# Fitting a nanobody to a DUF4406 protein

The surface this nanobody covers is a largely helical patch, with an adjoining loop, on a DUF4406 domain-containing protein from Treponema. Aromatic, aliphatic and charged side chains lie side by side there.

Target sequence: MIVYISGPITGIKNNNTEAFYKMEKALKKSFEKLPYFKIVNPQRLAIRVDAYFKEISRVLKKEKRPRWEDYMRACIAELAGCSHVVVLENYKKSKGVKVELFLAKLLGIPIFFSLEELRNNYKKF

Starting nanobody: QLQLVESGGGLVQAGGSMRLSCAASRNVAYSILGWHRQAPGKQRELVAKIFRSSTDYADSVKGRFTISRDNTKNTVYLQMNSLKVEDTAVYYCAALAFEGFKTYWGQGTQVTVSS

Predicted complex (target, then binder):
């Protein structure tokens, strides 16, 4: 089970970091004993994107900053390999979440709007 | 999965020259390519990086080492001139890949500079 955490980032205090890591911790508590359990947390992907552009800036000797598209590209690439999507609260106005949910539906990846929903679905099997 | 394979290492006299090569298993035109080295008992250190035509060098090798690339061969080179005993190390090729934003490492090649 590879779970993607989808949630709003842009326009929220600290890029909604607390909410993403809180869900990550809760998912670990629920599923850490499953074989091949993995979490895809966009906050960790963003760190990798930032590191790449920091290194480009150093080599070019010119500031290069990542764009929203760079972060979305990283997220979309990881989402395609996930088996489940869990959605954070307050997602309805997020363009990033809208894109992720559309792609999840297109790819047949089941979407859950709470951890409780995911737990209940897993218990059925 | 990007694979990197170094070649060209060996034994060389102090004051001599040596060229290292690193072949990539796929297109690296948009990757940051580089060379690192690790001497026995020391931490791995940056030697040189290249992105497109822009380069960056460690102070200890400036003026002696030149990093270059051939995109048609997906290969990065390190030309090492005026070699010193202190340059003795295992040299590693590295690529920070645009896809996935991950660093890939080669297996390393030994360079030994004798007095």
């Amino acid at each position: 089970m590879i779970v993607y955490i989808s949630g709003p980032i842009t326009g929220i205090k600290n890029n909604n970091t607390e909410a993403f890591y809180k869900m990550e911790k809760a998912l670990k508590k629920s599923f850490e004993k499953l074989p091949y359990f993995k979490i895809v947390n966009p906050q960790r992907l963003a760190i990798r994107v930032d590191a790449y552009f920091k290194e480009i800036s150093r080599v070019l000797k010119k500031e290069k900053r990542p764009r929203w598209e760079d972060y979305m590209r990283a997220c979309i690439a990881e989402l395609a390999g996930c088996s489940h999507v869990v959605v954070l609260e307050n997602y309805k106005k997020s363009k990033g979440v809208k894109v992720e949910l559309f792609l999840a539906k297109l790819l047949g990846i089941p979407i859950f709007f709470s951890l409780e929903e995911l737990r209940n679905n897993y218990k059925k099997f | 999965q990007l694979q990197l394979v170094e070649s060209g290492g060996g034994l060389v006299q102090a004051g001599g020259s040596m060229r290292l090569s690193c072949a990539a298993s796929r297109n690296v035109a948009y990757s940051i390519l580089g060379w690192h080295r690790q001497a026995p008992g020391k931490q791995r250190e940056l030697v040189a990086k290249i992105f497109r035509s822009s380069t960056d060098y460690a102070d200890s090798v400036k003026g002696r080492f030149t990093i270059s690339r051939d995109n048609t061969k997906n290969t990065v080179y390190l030309q090492m001139n005026s070699l010193k005993v202190e340059d003795t190390a295992v040299y590693y090729c590295a690529a920070l890949a645009f896809e996935g934003f991950k660093t890939y490492w080669g297996q390393g090649t030994q360079v030994t500079v004798s007095s």

All structures and changes in binding described here are computed predictions, with no measurement behind them. Residues are numbered sequentially along each chain, not by an antibody scheme. Each variant is built on the running best and compared with it, beginning with the starting nanobody.

## 1. F51L + L96N

Problem: What happens when the binder takes a smaller hydrophobic residue in CDR2, F51L, and a polar one in CDR3, L96N?

Solution: Predicted affinity decreases, so the start remains the running best. Neither design can be placed reliably on the target, which leaves no contacts to explain the result.

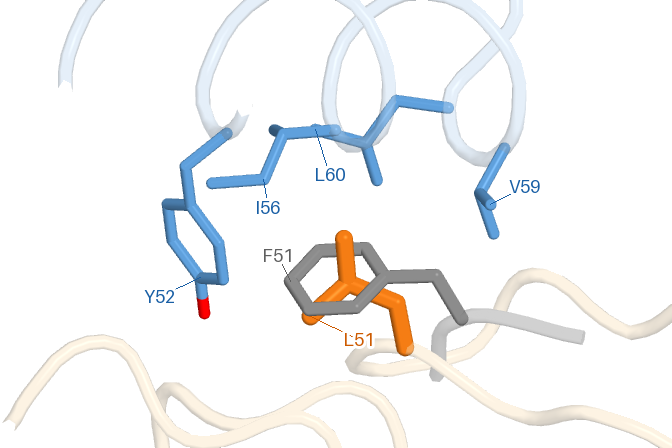
F51L near target Y52, I56, V59 and L60, with the old side chain gray, the new one orange and target residues blue. Only one of the repeated predictions is pictured each time, with dashes for its possible hydrogen bonds; some don't hold up in repeat predictions, and the text doesn't count them.

## 2. I32W + F51W

Problem: How does the binder fare with two bulky tryptophans, I32W in CDR1 and F51W in CDR2?

Solution: Predicted affinity falls, and the pair is dropped. The binding geometry is still uncertain, so the cause is unclear.

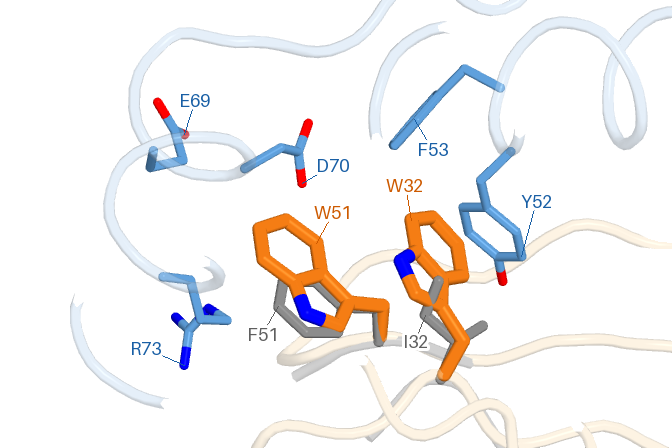
I32W + F51W, with the old binder laid onto the new pose, near target Y52, F53, D70 and R73.

## 3. G100P + K102D

Problem: In CDR3, G100P restricts the backbone and K102D reverses a charge. What follows?

Solution: Predicted affinity stays about the same, and the start is retained. The model again offers no dependable interface to interpret.

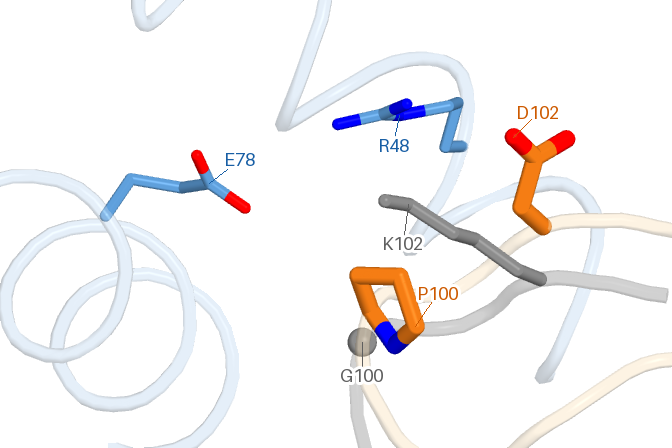
G100P + K102D with target R48 and E78.

## 4. A97T + F101I

Problem: What do two beta-branched residues, introduced by A97T + F101I, do in CDR3?

Solution: Predicted affinity increases, making this variant the running best. The binder now has a well-defined position, with its I101 against target A51, Y52 and E55 and its T97 just grazing target Y52. Isoleucine plausibly suits the nonpolar parts of that helix surface, but this comparison cannot divide the credit between the substitutions.

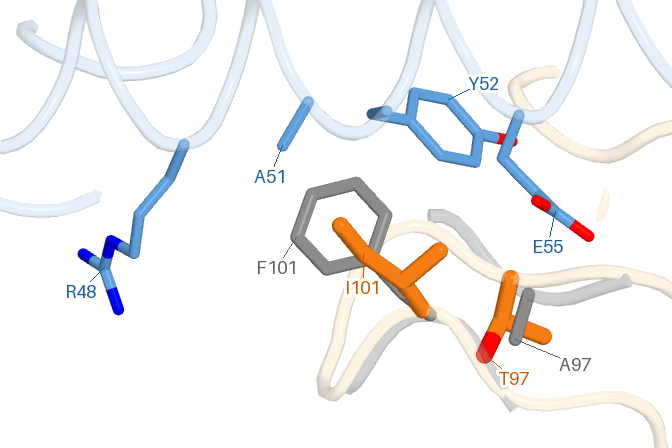
A97T + F101I, with the old binder laid onto the new pose, near target R48, A51, Y52 and E55.

## 5. I32V

Problem: I32V trims one carbon from a CDR1 side chain. Does it matter?

Solution: Predicted affinity rises sharply, and I32V is carried forward. Binder I32 lies against target I56, V59 and L60, whereas V32 reaches only I56. Reduced contact does not itself explain the gain. Perhaps the smaller residue relieves crowding at this hydrophobic patch.

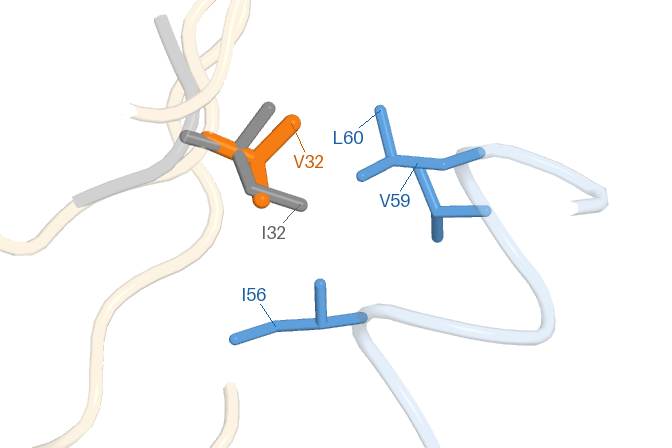
I32V beside target I56, V59 and L60.

## 6. Y30F + T97G

Problem: Y30F removes a hydroxyl in CDR1, and T97G removes a side chain in CDR3. What is their joint effect?

Solution: There is a large fall in predicted affinity, and neither is kept. Binder Y30 hydrogen-bonds to target D70 and rests against target Y52, F53 and R73. F30 retains only the R73 contact and a backbone hydrogen bond to Y52. Binder position 97 still skims target Y52, while binder F98 loses target A74. Either substitution could contribute.

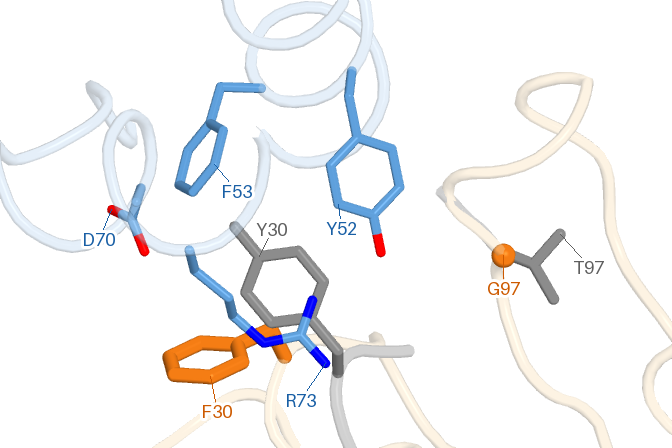
Y30F + T97G with target Y52, F53, D70 and R73.

## 7. T55Y + F98E

Problem: What if CDR2 gains a ring through T55Y while CDR3 trades one for an acid through F98E?

Solution: Predicted affinity decreases, leaving the running best unchanged. Binder position 55 keeps its backbone hydrogen bond to target K62. Binder F98 spans target R48, V49, Y52 and A74, but E98 meets only Y52, and the bond from binder Y30 to target D70 disappears. A carboxylate is probably a poor replacement for a broad nonpolar ring here.

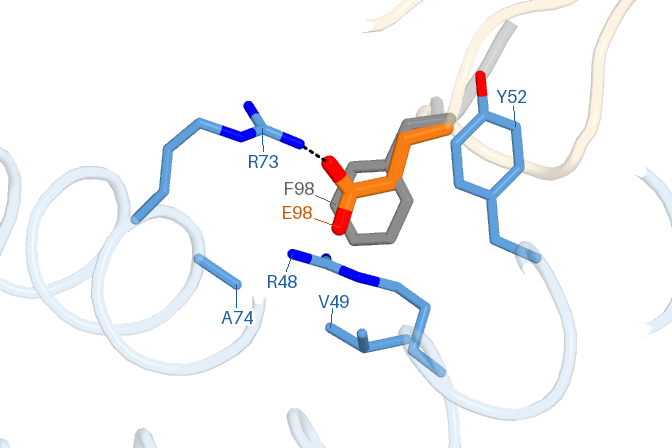
F98E with target R48, V49, Y52, R73 and A74.

## 8. Y30F + L96F

Problem: How do phenylalanines in both CDR1 and CDR3, Y30F + L96F, compare with the running best?

Solution: Predicted affinity falls steeply, and the variant is set aside. Binder F30 keeps the tyrosine's packing partners and touches target D70, but cannot hydrogen-bond to it. Binder F96 preserves leucine's backbone bond to target Y52 and its packing against Y52 and E55, yet loses target I56. Binder I101 also parts from target A51 and E55. The missing hydroxyl, the bulkier CDR3 residue or both may be responsible.

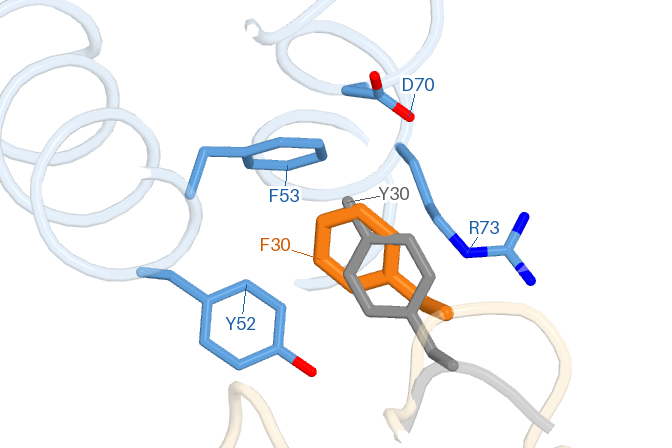
Y30F among target Y52, F53, D70 and R73.

## 9. F51V + S54L

Problem: Within CDR2, F51V shrinks one side chain and S54L enlarges another. Where does the balance lie?

Solution: Predicted affinity decreases greatly, so the running best stands. Beforehand, binder F51 covers target F53, I56 and L60, and binder S54 brushes target K62 and K64. Afterward, the binder can no longer be positioned reliably. Losing the ring from a hydrophobic cluster is a plausible cause, though S54L may share the blame.

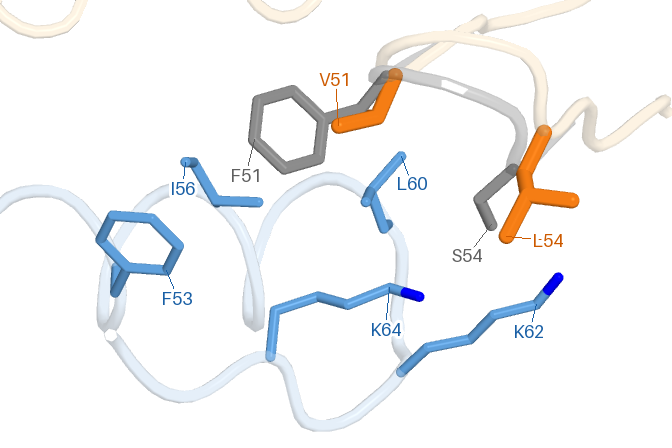
F51V + S54L, laid onto the earlier design's pose, with target F53, I56, L60, K62 and K64.

## 10. F98M + I101Y

Problem: F98M removes a ring from CDR3, and I101Y adds one nearby. What comes of the exchange?

Solution: The pair is rejected after a large decrease in predicted affinity. Binder M98 holds target V49 and Y52 but gives up R48 and A74, while binder Y101 keeps isoleucine's partners. Elsewhere, binder Y30 loses target Y52 and F53 packing and its D70 bond, and binder R52 approaches the similarly positive target R67. The disturbance appears to spread beyond CDR3.

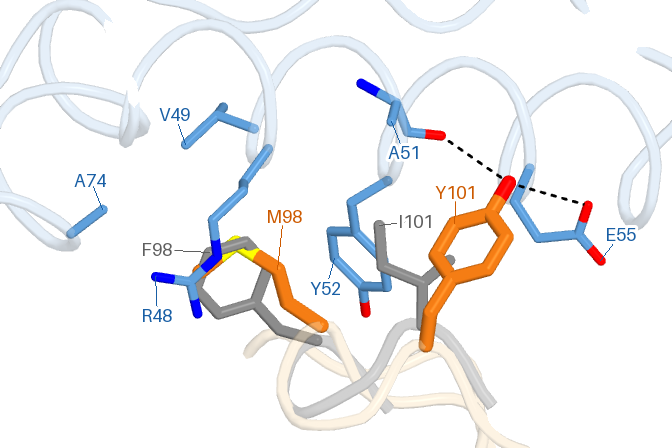
F98M + I101Y with target R48, V49, A51, Y52, E55 and A74.

## 11. T97G

Problem: What does the CDR3 substitution T97G do alone?

Solution: Predicted affinity falls sharply, so threonine stays. Both residues make only marginal contact with target Y52, which cannot account for the result. However, binder Y30 loses its packing against target Y52 and F53 and its bond to D70. Threonine may support a loop shape that flexible glycine fails to maintain.

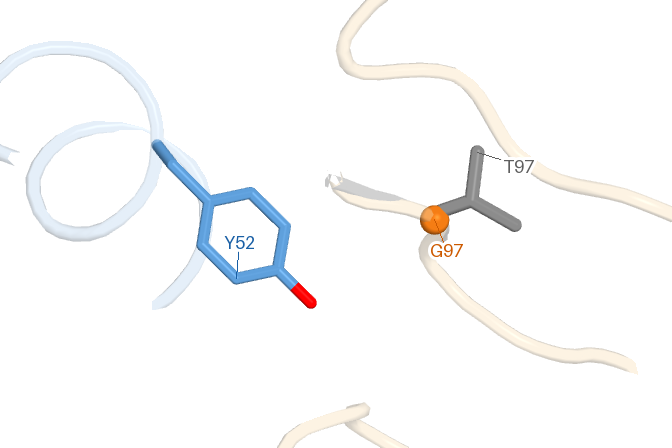
T97G near target Y52.

## 12. F98N

Problem: F98N puts a small polar amide in place of a CDR3 ring. How does the design respond?

Solution: Predicted affinity decreases steeply, and phenylalanine is retained. Binder N98 touches target Y52 but no longer R48, V49 or A74, and binder Y30 again loses its bond to target D70. Every replacement tried here covers less of the target, and this single substitution suggests that the ring's reach matters.

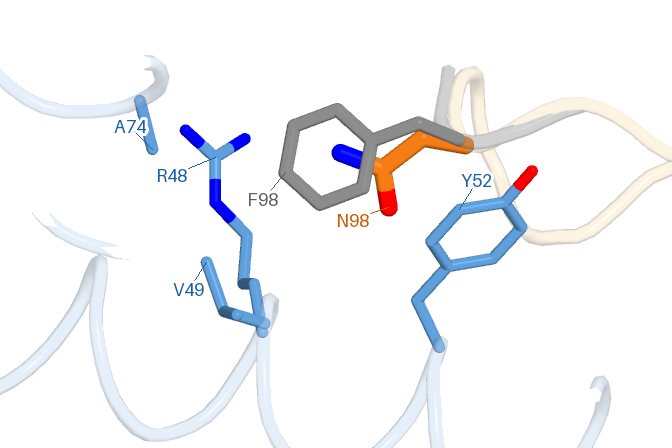
F98N beside target R48, V49, Y52 and A74.

## 13. Y30L

Problem: What happens when Y30L makes this CDR1 residue aliphatic?

Solution: Predicted affinity falls, and the substitution is discarded. Binder L30 keeps the backbone bond to target Y52 and contact with R73, but loses Y52 and F53 packing and the D70 bond. Binder F98 leaves target A74, and binder R52 nears the like charges of target R67 and R73. Tyrosine seems suited to a site offering both aromatic neighbors and a hydrogen-bond acceptor.

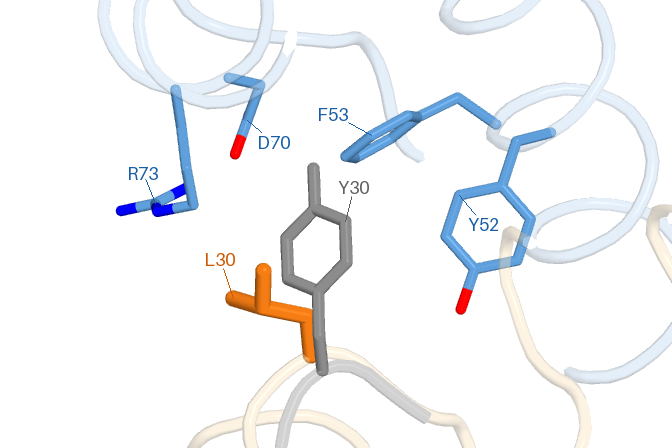
Y30L with target Y52, F53, D70 and R73.

## 14. R52K

Problem: R52K swaps one basic residue for another in CDR2. Does the choice make a difference?

Solution: Predicted affinity is essentially unchanged, and the running best keeps arginine. Either side chain forms a salt bridge with target D70, suggesting that positive charge matters more than its exact shape.

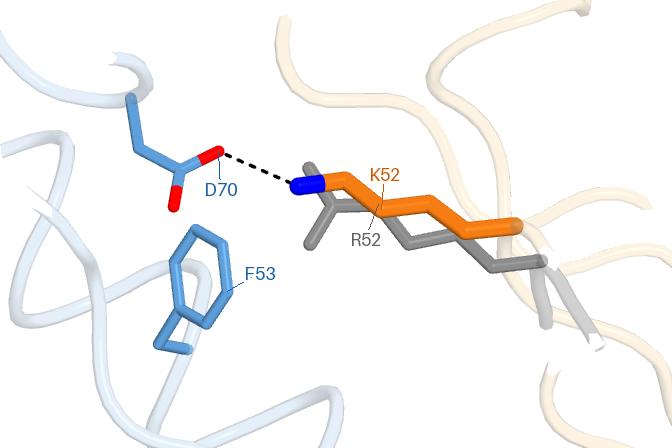
R52K near target F53 and D70.

## 15. I101F

Problem: I101F restores the starting CDR3 residue at this position. How does it perform in its present surroundings?

Solution: Predicted affinity decreases, so isoleucine remains. Binder F101 contacts target A51 and Y52 but misses E55. Binder L96 also loses target E55, and binder Y30 loses its bond to target D70. This isolates a benefit of isoleucine in the running best, possibly because its compact shape lets neighboring residues settle.

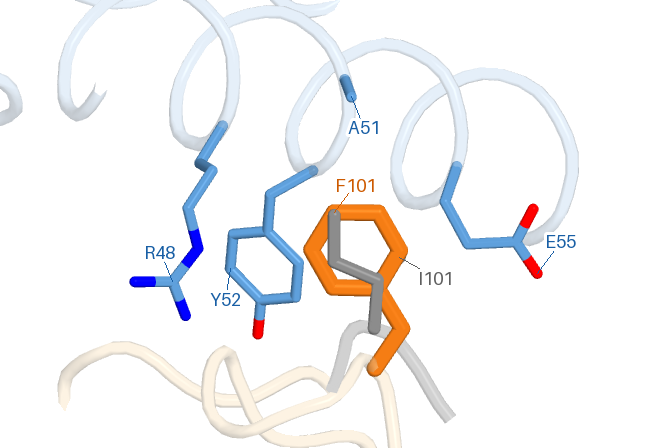
I101F with target R48, A51, Y52 and E55.

## 16. D56L

Problem: D56L replaces an acid in CDR2 with a hydrophobic residue. What is the effect?

Solution: Predicted affinity rises, and the variant becomes the running best. Binder D56 scarcely reaches target L60, whereas L56 nestles against L60 and K61, where helix gives way to loop. Binder V32 also gains contact with target V59. Leucine probably extends the nonpolar interface, perhaps using the hydrocarbon stem of the target lysine.

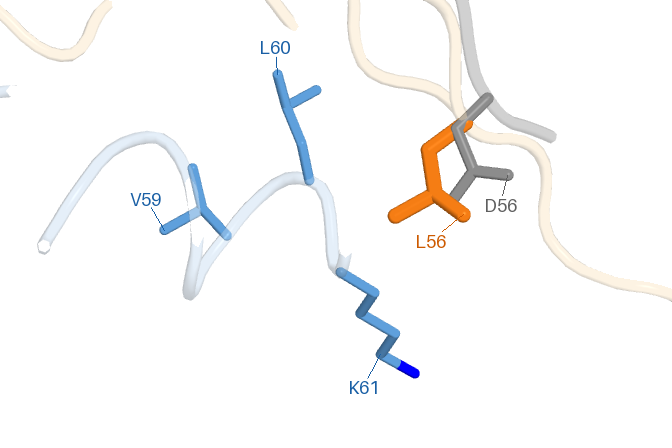
D56L beside target V59, L60 and K61.

## The best design and what the target favors

The overall best carries I32V + D56L + A97T + F101I. Its predicted affinity is far above that of the start, and its interface is modelled with confidence.

Final sequence: QLQLVESGGGLVQAGGSMRLSCAASRNVAYSVLGWHRQAPGKQRELVAKIFRSSTLYADSVKGRFTISRDNTKNTVYLQMNSLKVEDTAVYYCAALTFEGIKTYWGQGTQVTVSS

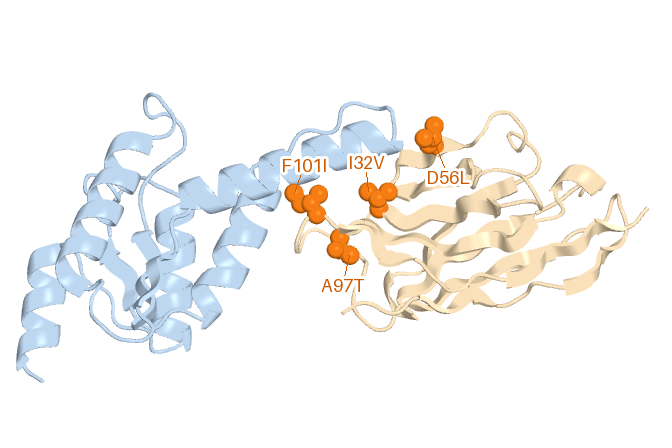
The whole final complex, with the target pale blue, the binder pale orange and side chains that differ from the start shown as orange spheres.

The predictions favor a binder that surrounds target Y52 with its own Y30, L96, F98 and I101, the first two also supplying backbone hydrogen bonds. Position 30 does best with tyrosine, whose hydroxyl can reach target D70, position 98 with a broad hydrophobic ring, and position 101 with a branched aliphatic side chain. Threonine is preferred to glycine at binder position 97, despite little direct contact.

Over target F53, I56, V59 and L60, the favored residues are nonpolar and closely sized: binder V32, F51 and L56, with K49 also lying against target V59. Polar contacts complete the interface. Arginine or lysine at binder position 52 pairs with target D70, while binder S54 and T55 hydrogen-bond to target loop residues K64 and K62, respectively.

Single substitutions in the binder argue against leucine at 30, isoleucine at 32, aspartate at 56, glycine at 97, asparagine at 98 and phenylalanine at 101. Replacing binder F51 or L96 also looks risky, though that evidence comes only from paired substitutions. More broadly, the predictions disfavor changes that cost binder Y30 its bond to target D70, even when they lie in another loop.